Researcher: The target is the putative 8-oxo-dGTP diphosphatase YtkD from Clostridiaceae.

Target sequence: MKDNKIYFAVKALILHENNFLIMHKTRKEENVWELPGGRMEFGETAEETLNREVQEETGLSVTPMRILDTWNIINDKYQITGIIYLCKTKNNKVRLSEEHDKYKWVRLDISFN

Starting minibinder: MTIFEQLAEAFENDNVDDLRALGEAFLPALDDDDDDDDDEAFQIIRIALRALFLLYRANGGGFNSELAQAFRQFRRQLSERYEERRRRRQ

This is the structural model for those sequences.
Amino acid sequence: MKDNKIYFAVKALILHENNFLIMHKTRKEENVWELPGGRMEFGETAEETLNREVQEETGLSVTPMRILDTWNIINDKYQITGIIYLCKTKNNKVRLSEEHDKYKWVRLDISFN
Amino acid sequence: MTIFEQLAEAFENDNVDDLRALGEAFLPALDDDDDDDDDEAFQIIRIALRALFLLYRANGGGFNSELAQAFRQFRRQLSERYEERRRRRQ
Repeated sequence: MKDNKIYFAVKALILHENNFLIMHKTRKEENVWELPGGRMEFGETAEETLNREVQEETGLSVTPMRILDTWNIINDKYQITGIIYLCKTKNNKVRLSEEHDKYKWVRLDISFN
Repeated sequence: MTIFEQLAEAFENDNVDDLRALGEAFLPALDDDDDDDDDEAFQIIRIALRALFLLYRANGGGFNSELAQAFRQFRRQLSERYEERRRRRQ
């Protein structure tokens, strides 16, 4: 175990007109779809992490609405604990960073209030 | 109506029977043949299912409701079938 560190992270469930955003990582070994988000940097609040990671990965500006849940990755090498924010965006024009090669707006047809 | 729309409707209406029926119909279709589009479909459906559950919870849905239990079973079955497909692939 490396120094018994726990990293903190955030993920974003980003809504636009009853669709939510998922992204595909470019890394060969991962080849996974995921929600936007990432690890907190020292000195950030959770909302600062949220806005930075979402803007870096998608180019979107989001309004955080509420915290939905926690999530965890725990293994022999590291531990990440985080939260999932519900977010809204007015603009759905995504500009991917180097980390992701595809994105998809998945239609849910549920109104959230 | 897509699978996502059917799932969304089941959560919106708190319809346990529909969610179970969707699981029973959808899961065998994923296993059915050598038409492995690959793991992408499993991943996307699993994310969507969780997103719907989180929205259900945010709207006052119960953590241990009968619908929540059906959701957890469906998600477990998806994970099991994903692991089985991975093992078949070599």

Modeller: All structures and effects on binding here are computed from a model's assessment of the interface, not measured.

Researcher: What happens when the binder takes phenylalanine 4 to glutamine, alanine 51 to methionine and leucine 52 to isoleucine?

Modeller: Predicted binding is stronger, and this mutant becomes the running best. Met51 keeps alanine's contacts with target Leu13 and Phe20 and also reaches Leu35, plausibly filling a hydrophobic patch. Ile52 still meets target Leu108, Gln4 only grazes target Val106 and Arg107, and binder Glu40 gains a salt bridge to target Lys104. No single mutation can take the credit.

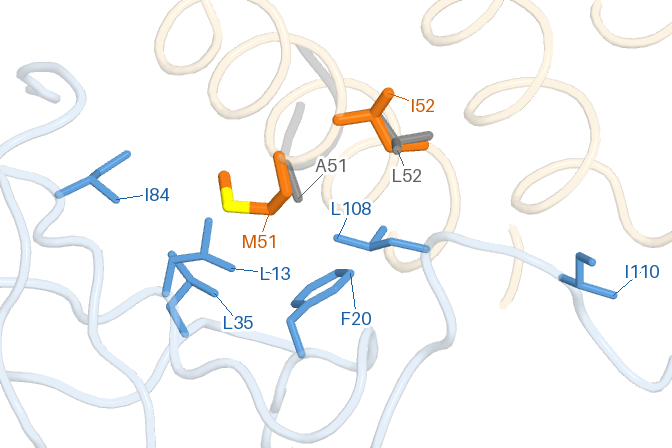
Alanine 51 to methionine and leucine 52 to isoleucine near target Leu13, Phe20, Leu35 and Leu108, with old side chains gray, new ones orange and target residues blue. Dashes in these pictures mark polar contacts in a single prediction; a bond that most other predictions lack is treated as absent in the text.

Researcher: What about isoleucine 47 to leucine, in the binder's third helix?

Modeller: The calculation disfavors it. Both side chains touch target Phe20, Ile22 and Trp33, so the contacts don't explain the difference, though isoleucine's branching may fit better.

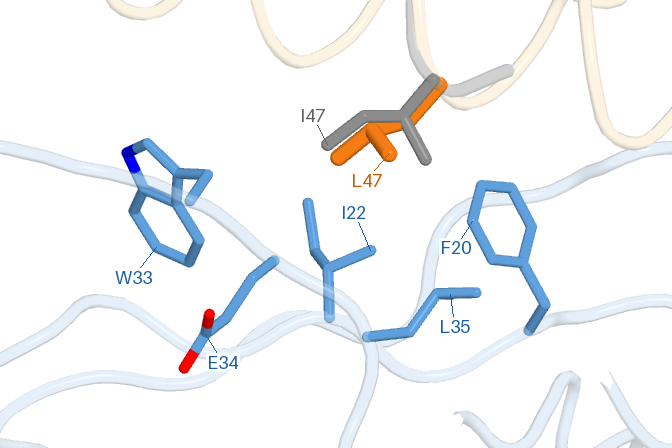
Isoleucine 47 to leucine beside target Phe20, Ile22 and Trp33.

Researcher: And leucine 7 to phenylalanine, in the first helix?

Modeller: It is predicted to stabilize the complex and joins the running best. Neither residue has a steady target contact, so the effect is probably indirect. Binder Leu55 gains target Leu108 and Ile110, binder Glu5 settles against target Asp109, and binder Ile52 leaves Leu108.

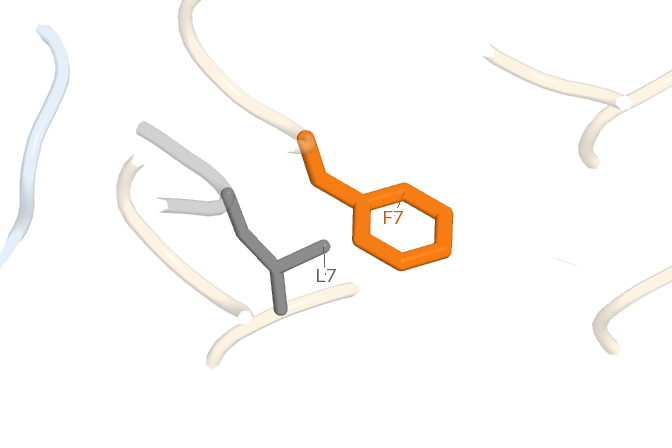
Leucine 7 to phenylalanine, with no target residue near enough to draw.

Researcher: How does alanine 8 to tyrosine fare?

Modeller: Predicted binding is much weaker. Ala8 sits against target Asp109, whereas tyrosine meets Ile110. Binder Leu55 loses Ile110, and binder Ala58 loses its packing with target Arg66 and Phe112, suggesting that the bulky ring disturbs the neighboring helix's fit.

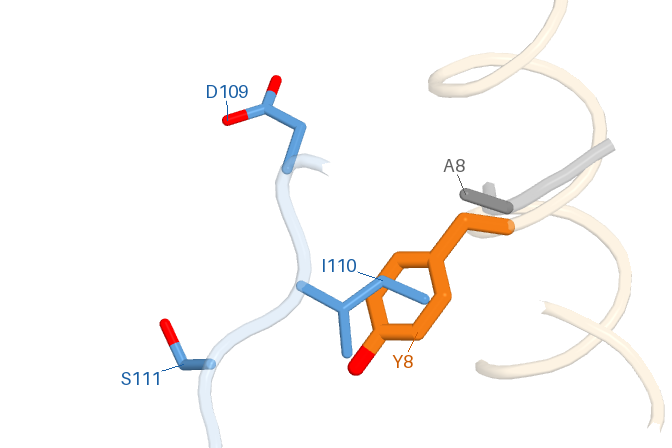
Alanine 8 to tyrosine near target Asp109, Ile110 and Ser111.

Researcher: What of glutamate 12 to arginine, asparagine 15 to aspartate and arginine 75 to lysine?

Modeller: This mutant is disfavored. Glu12 rests against target Ile110, while Arg12 instead hydrogen-bonds to the backbone of target Asp109. That trade may be costly, but binder positions 15, in a loop, and 75, in the fourth helix, could contribute despite lacking steady target contacts.

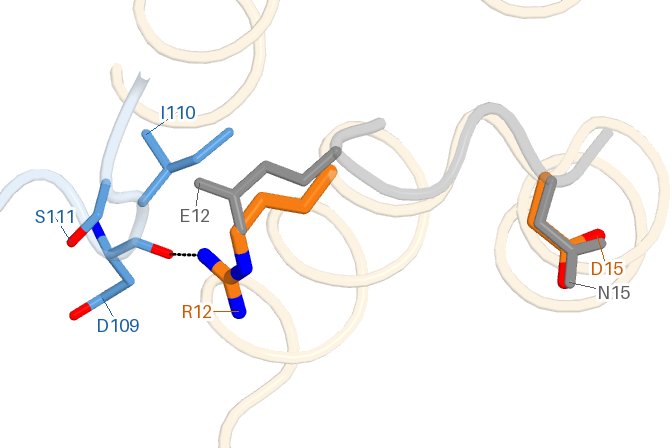
Glutamate 12 to arginine and asparagine 15 to aspartate, with target Asp109, Ile110 and Ser111.

Researcher: And aspartate 39 to glutamate, tyrosine 56 to glutamate and arginine 86 to methionine?

Modeller: They are predicted to destabilize the complex greatly. Beforehand, Asp39 and Tyr56 brush target Asn31 and Ile110 respectively, and Arg86 hydrogen-bonds to the backbone of target Glu30. Methionine's side chain cannot donate that bond, but the mutant cannot be placed reliably on the target, so the cause stays open.

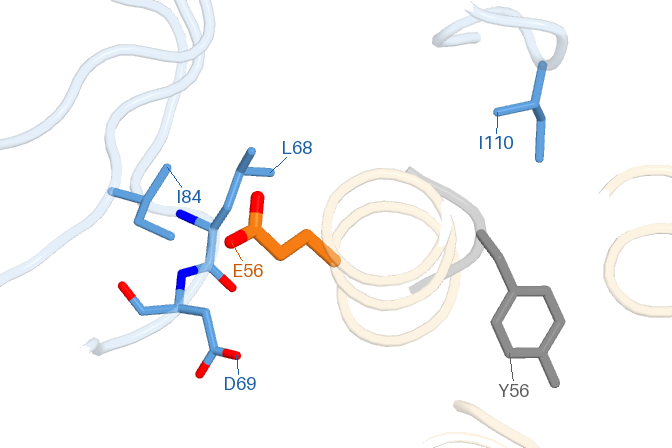
Tyrosine 56 to glutamate, overlaid on the earlier pose, with target Leu68, Asp69, Ile84 and Ile110.

Researcher: What does leucine 67 to threonine do?

Modeller: Predicted binding is about the same, so Leu67 stays. Neither side chain at this fourth-helix position steadily touches the target.

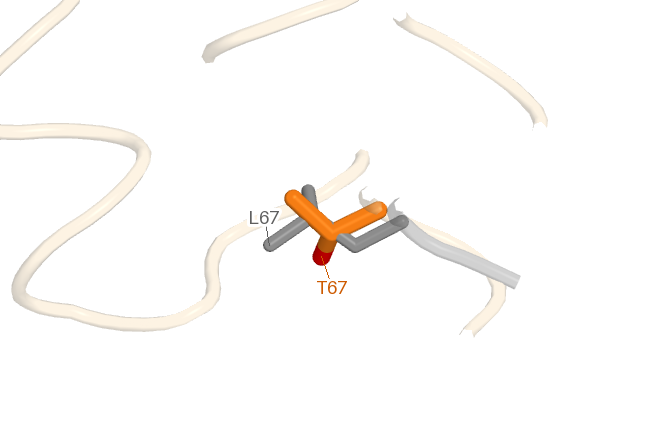
Leucine 67 to threonine, with no target residue close enough to show.

Researcher: How about isoleucine 44 to phenylalanine, in the third helix?

Modeller: The calculation strongly disfavors it. Ile44 nestles against target Ile22, Lys104 and Val106, and phenylalanine swaps Val106 for Trp33. Both are hydrophobic, so the ring's size or shape is the likely problem.

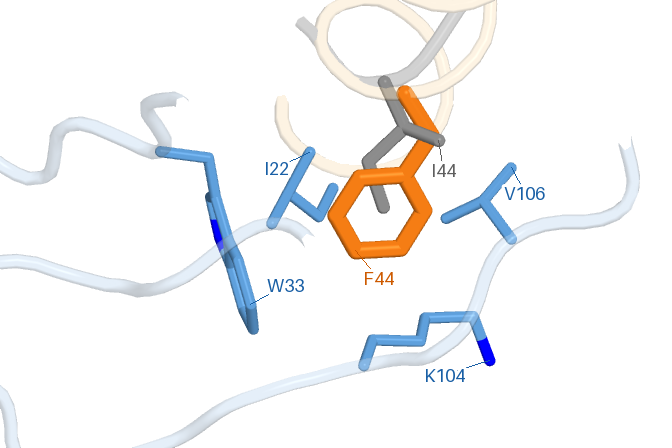
Isoleucine 44 to phenylalanine among target Ile22, Trp33, Lys104 and Val106.

Researcher: What about glutamine 4 to histidine, glutamate 5 to glutamine and glutamine 43 to methionine?

Modeller: Much weaker binding is predicted. His4 hydrogen-bonds to the backbone of target Arg107, and Gln5 replaces a like-charge pairing with target Asp109 by a hydrogen bond. However, Met43 loses glutamine's bonds to the target backbone at Asn31 and Trp33, while binder Ala8 and Leu55 shed contacts. These losses may outweigh the gains.

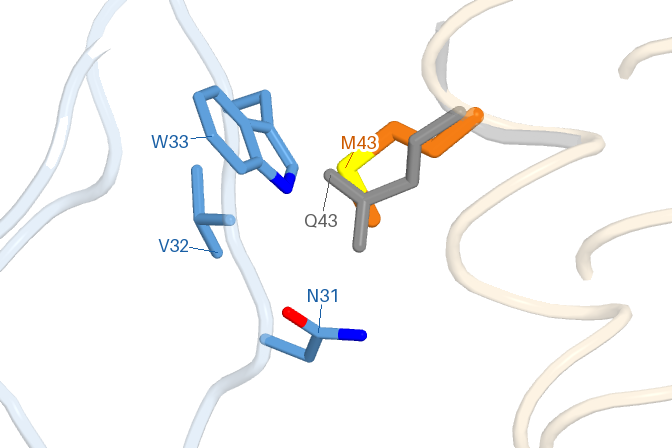
Glutamine 43 to methionine beside target Asn31, Val32 and Trp33.

Researcher: And glutamine 4 to leucine, glutamate 5 to aspartate and alanine 48 to glutamine?

Modeller: This mutant is heavily disfavored. Binder positions 4 and 5 lose touch with target Asp109. Gln48 keeps alanine's contact with target Phe20 and adds Val106 and a hydrogen bond to the Arg107 backbone, but the binder shifts. Glutamine may be too large there, although its effect isn't isolated.

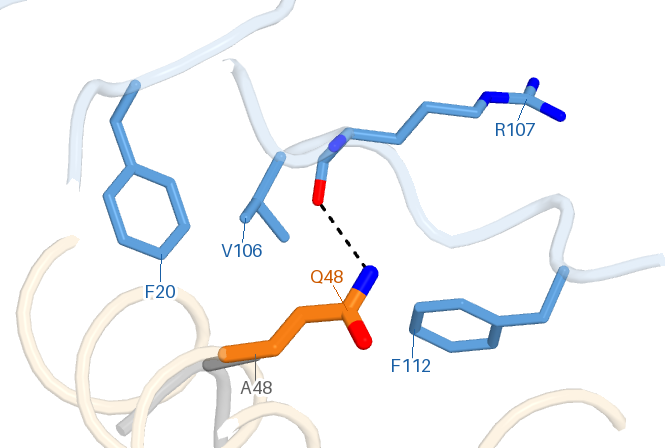
Alanine 48 to glutamine near target Phe20, Val106 and Arg107.

Researcher: What follows from alanine 8 to serine, glutamine 43 to lysine and asparagine 59 to leucine?

Modeller: A large destabilization is predicted. Ser8 gains a hydrogen bond to the target backbone at Asp109, but Lys43 keeps only the one at Asn31. Leu59 touches target Phe112 and gives up asparagine's bonds to the backbone of Ser111 and Asn113. Losing polar anchors toward both ends of the third helix is a plausible cause.

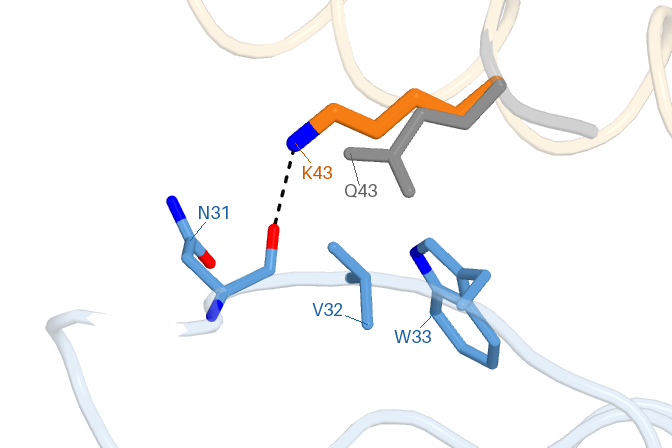
Glutamine 43 to lysine beside target Asn31, Val32 and Trp33.

Researcher: How does methionine 51 to glutamine compare?

Modeller: Predicted binding is far weaker. Glutamine retains target Phe20 but loses Leu13 and Leu35, and the binder moves. The side chains are similar in length, so this patch probably disfavors burying a polar amide.

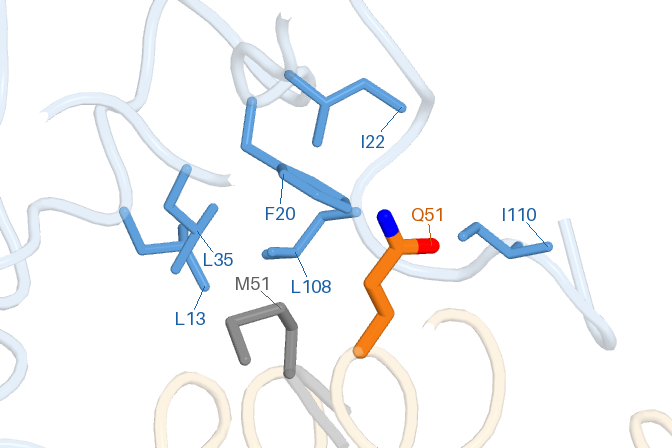
Methionine 51 to glutamine among target Leu13, Phe20 and Leu35.

Researcher: And glutamate 40 to methionine, early in the third helix?

Modeller: It is disfavored by the calculation. Both residues lie against target Trp33, and binder Asp39 even gains a hydrogen bond to target Asn31. Negative charge may suit nearby target Lys102 and Lys104, though Glu40 forms no salt bridge in the running best.

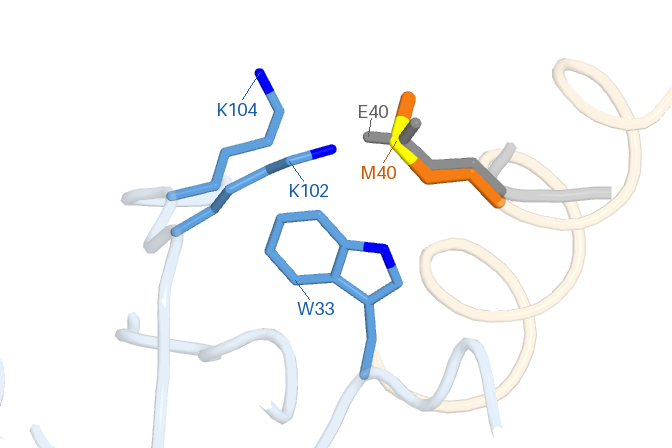
Glutamate 40 to methionine near target Trp33, Lys102 and Lys104.

Researcher: What about glutamine 4 to tyrosine?

Modeller: The complex is predicted to be much less stable. Gln4 skims target Asp109, and tyrosine only skims that and Arg107, which explains little. Binder Leu55 loses target Ile110 and binder Ala58 loses target Phe112, suggesting an indirect cost.

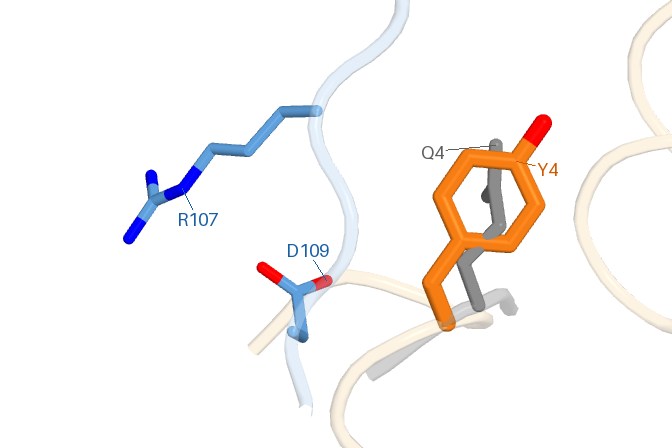
Glutamine 4 to tyrosine near target Arg107 and Asp109.

Researcher: What does glutamine 43 to glutamate do?

Modeller: The calculation is essentially indifferent, so Gln43 stays. Glutamate loses the hydrogen bond to target Asn31 but keeps the packing with Val32 and Trp33 and the bond to Trp33's backbone. The Met43 and Lys43 mutants both lack the Trp33 bond, hinting that it matters more, although they carry other mutations.

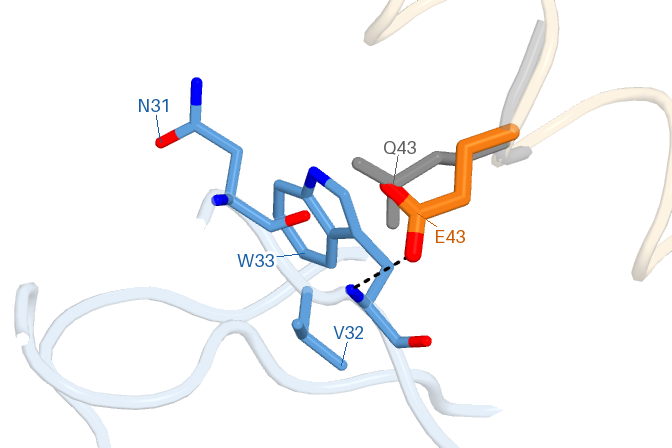
Glutamine 43 to glutamate beside target Asn31, Val32 and Trp33.

Researcher: And glutamate 40 to aspartate?

Modeller: Predicted binding hardly changes, and Glu40 is kept. Aspartate still lies against target Trp33 and adds hydrogen bonds to it and Asn31. Perhaps offsetting this, binder Ile44 loses target Lys104 and binder Ile47 loses target Ile22.

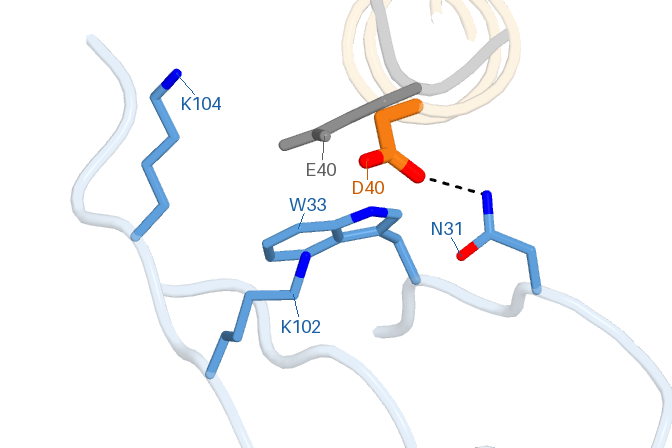
Glutamate 40 to aspartate near target Asn31, Trp33 and Lys104.

Researcher: Which design is best overall?

Modeller: The one combining phenylalanine 4 to glutamine, leucine 7 to phenylalanine, alanine 51 to methionine and leucine 52 to isoleucine. Its predicted binding is far stronger than the starting design's, and its interface is modelled with confidence.

Final sequence: MTIQEQFAEAFENDNVDDLRALGEAFLPALDDDDDDDDDEAFQIIRIALRMIFLLYRANGGGFNSELAQAFRQFRRQLSERYEERRRRRQ

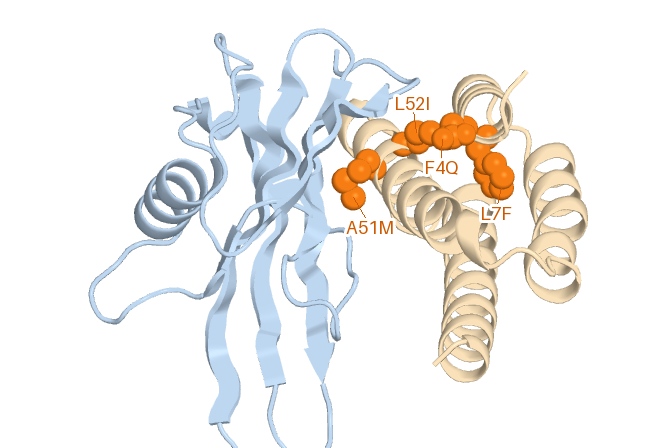
The final complex, with the target pale blue, the binder pale orange and side chains that differ from the start as orange spheres.

Researcher: What does this target want from a binder?

Modeller: The predictions favor a third helix with a well-fitted hydrophobic face. Binder Ile44, Ile47 and Met51 cover target Leu13, Phe20, Ile22, Trp33 and Leu35, while binder Leu55 reaches target Leu108, Ile110 and Phe112. Binder Phe7 appears to help indirectly.

Around that face, they favor an acidic residue at binder position 40, glutamine or glutamate at 43, and small alanine at 8 and possibly 48. Binder Arg50 forms a salt bridge with target Asp69, and binder Asn59 and Arg86 hydrogen-bond to the target backbone, though their individual worth is untested.

They argue against tyrosine at binder positions 4 or 8, methionine at 40, phenylalanine at 44, leucine at 47 and glutamine at 51. New hydrogen bonds bring no predicted net gain in the mutants that also lose existing packing.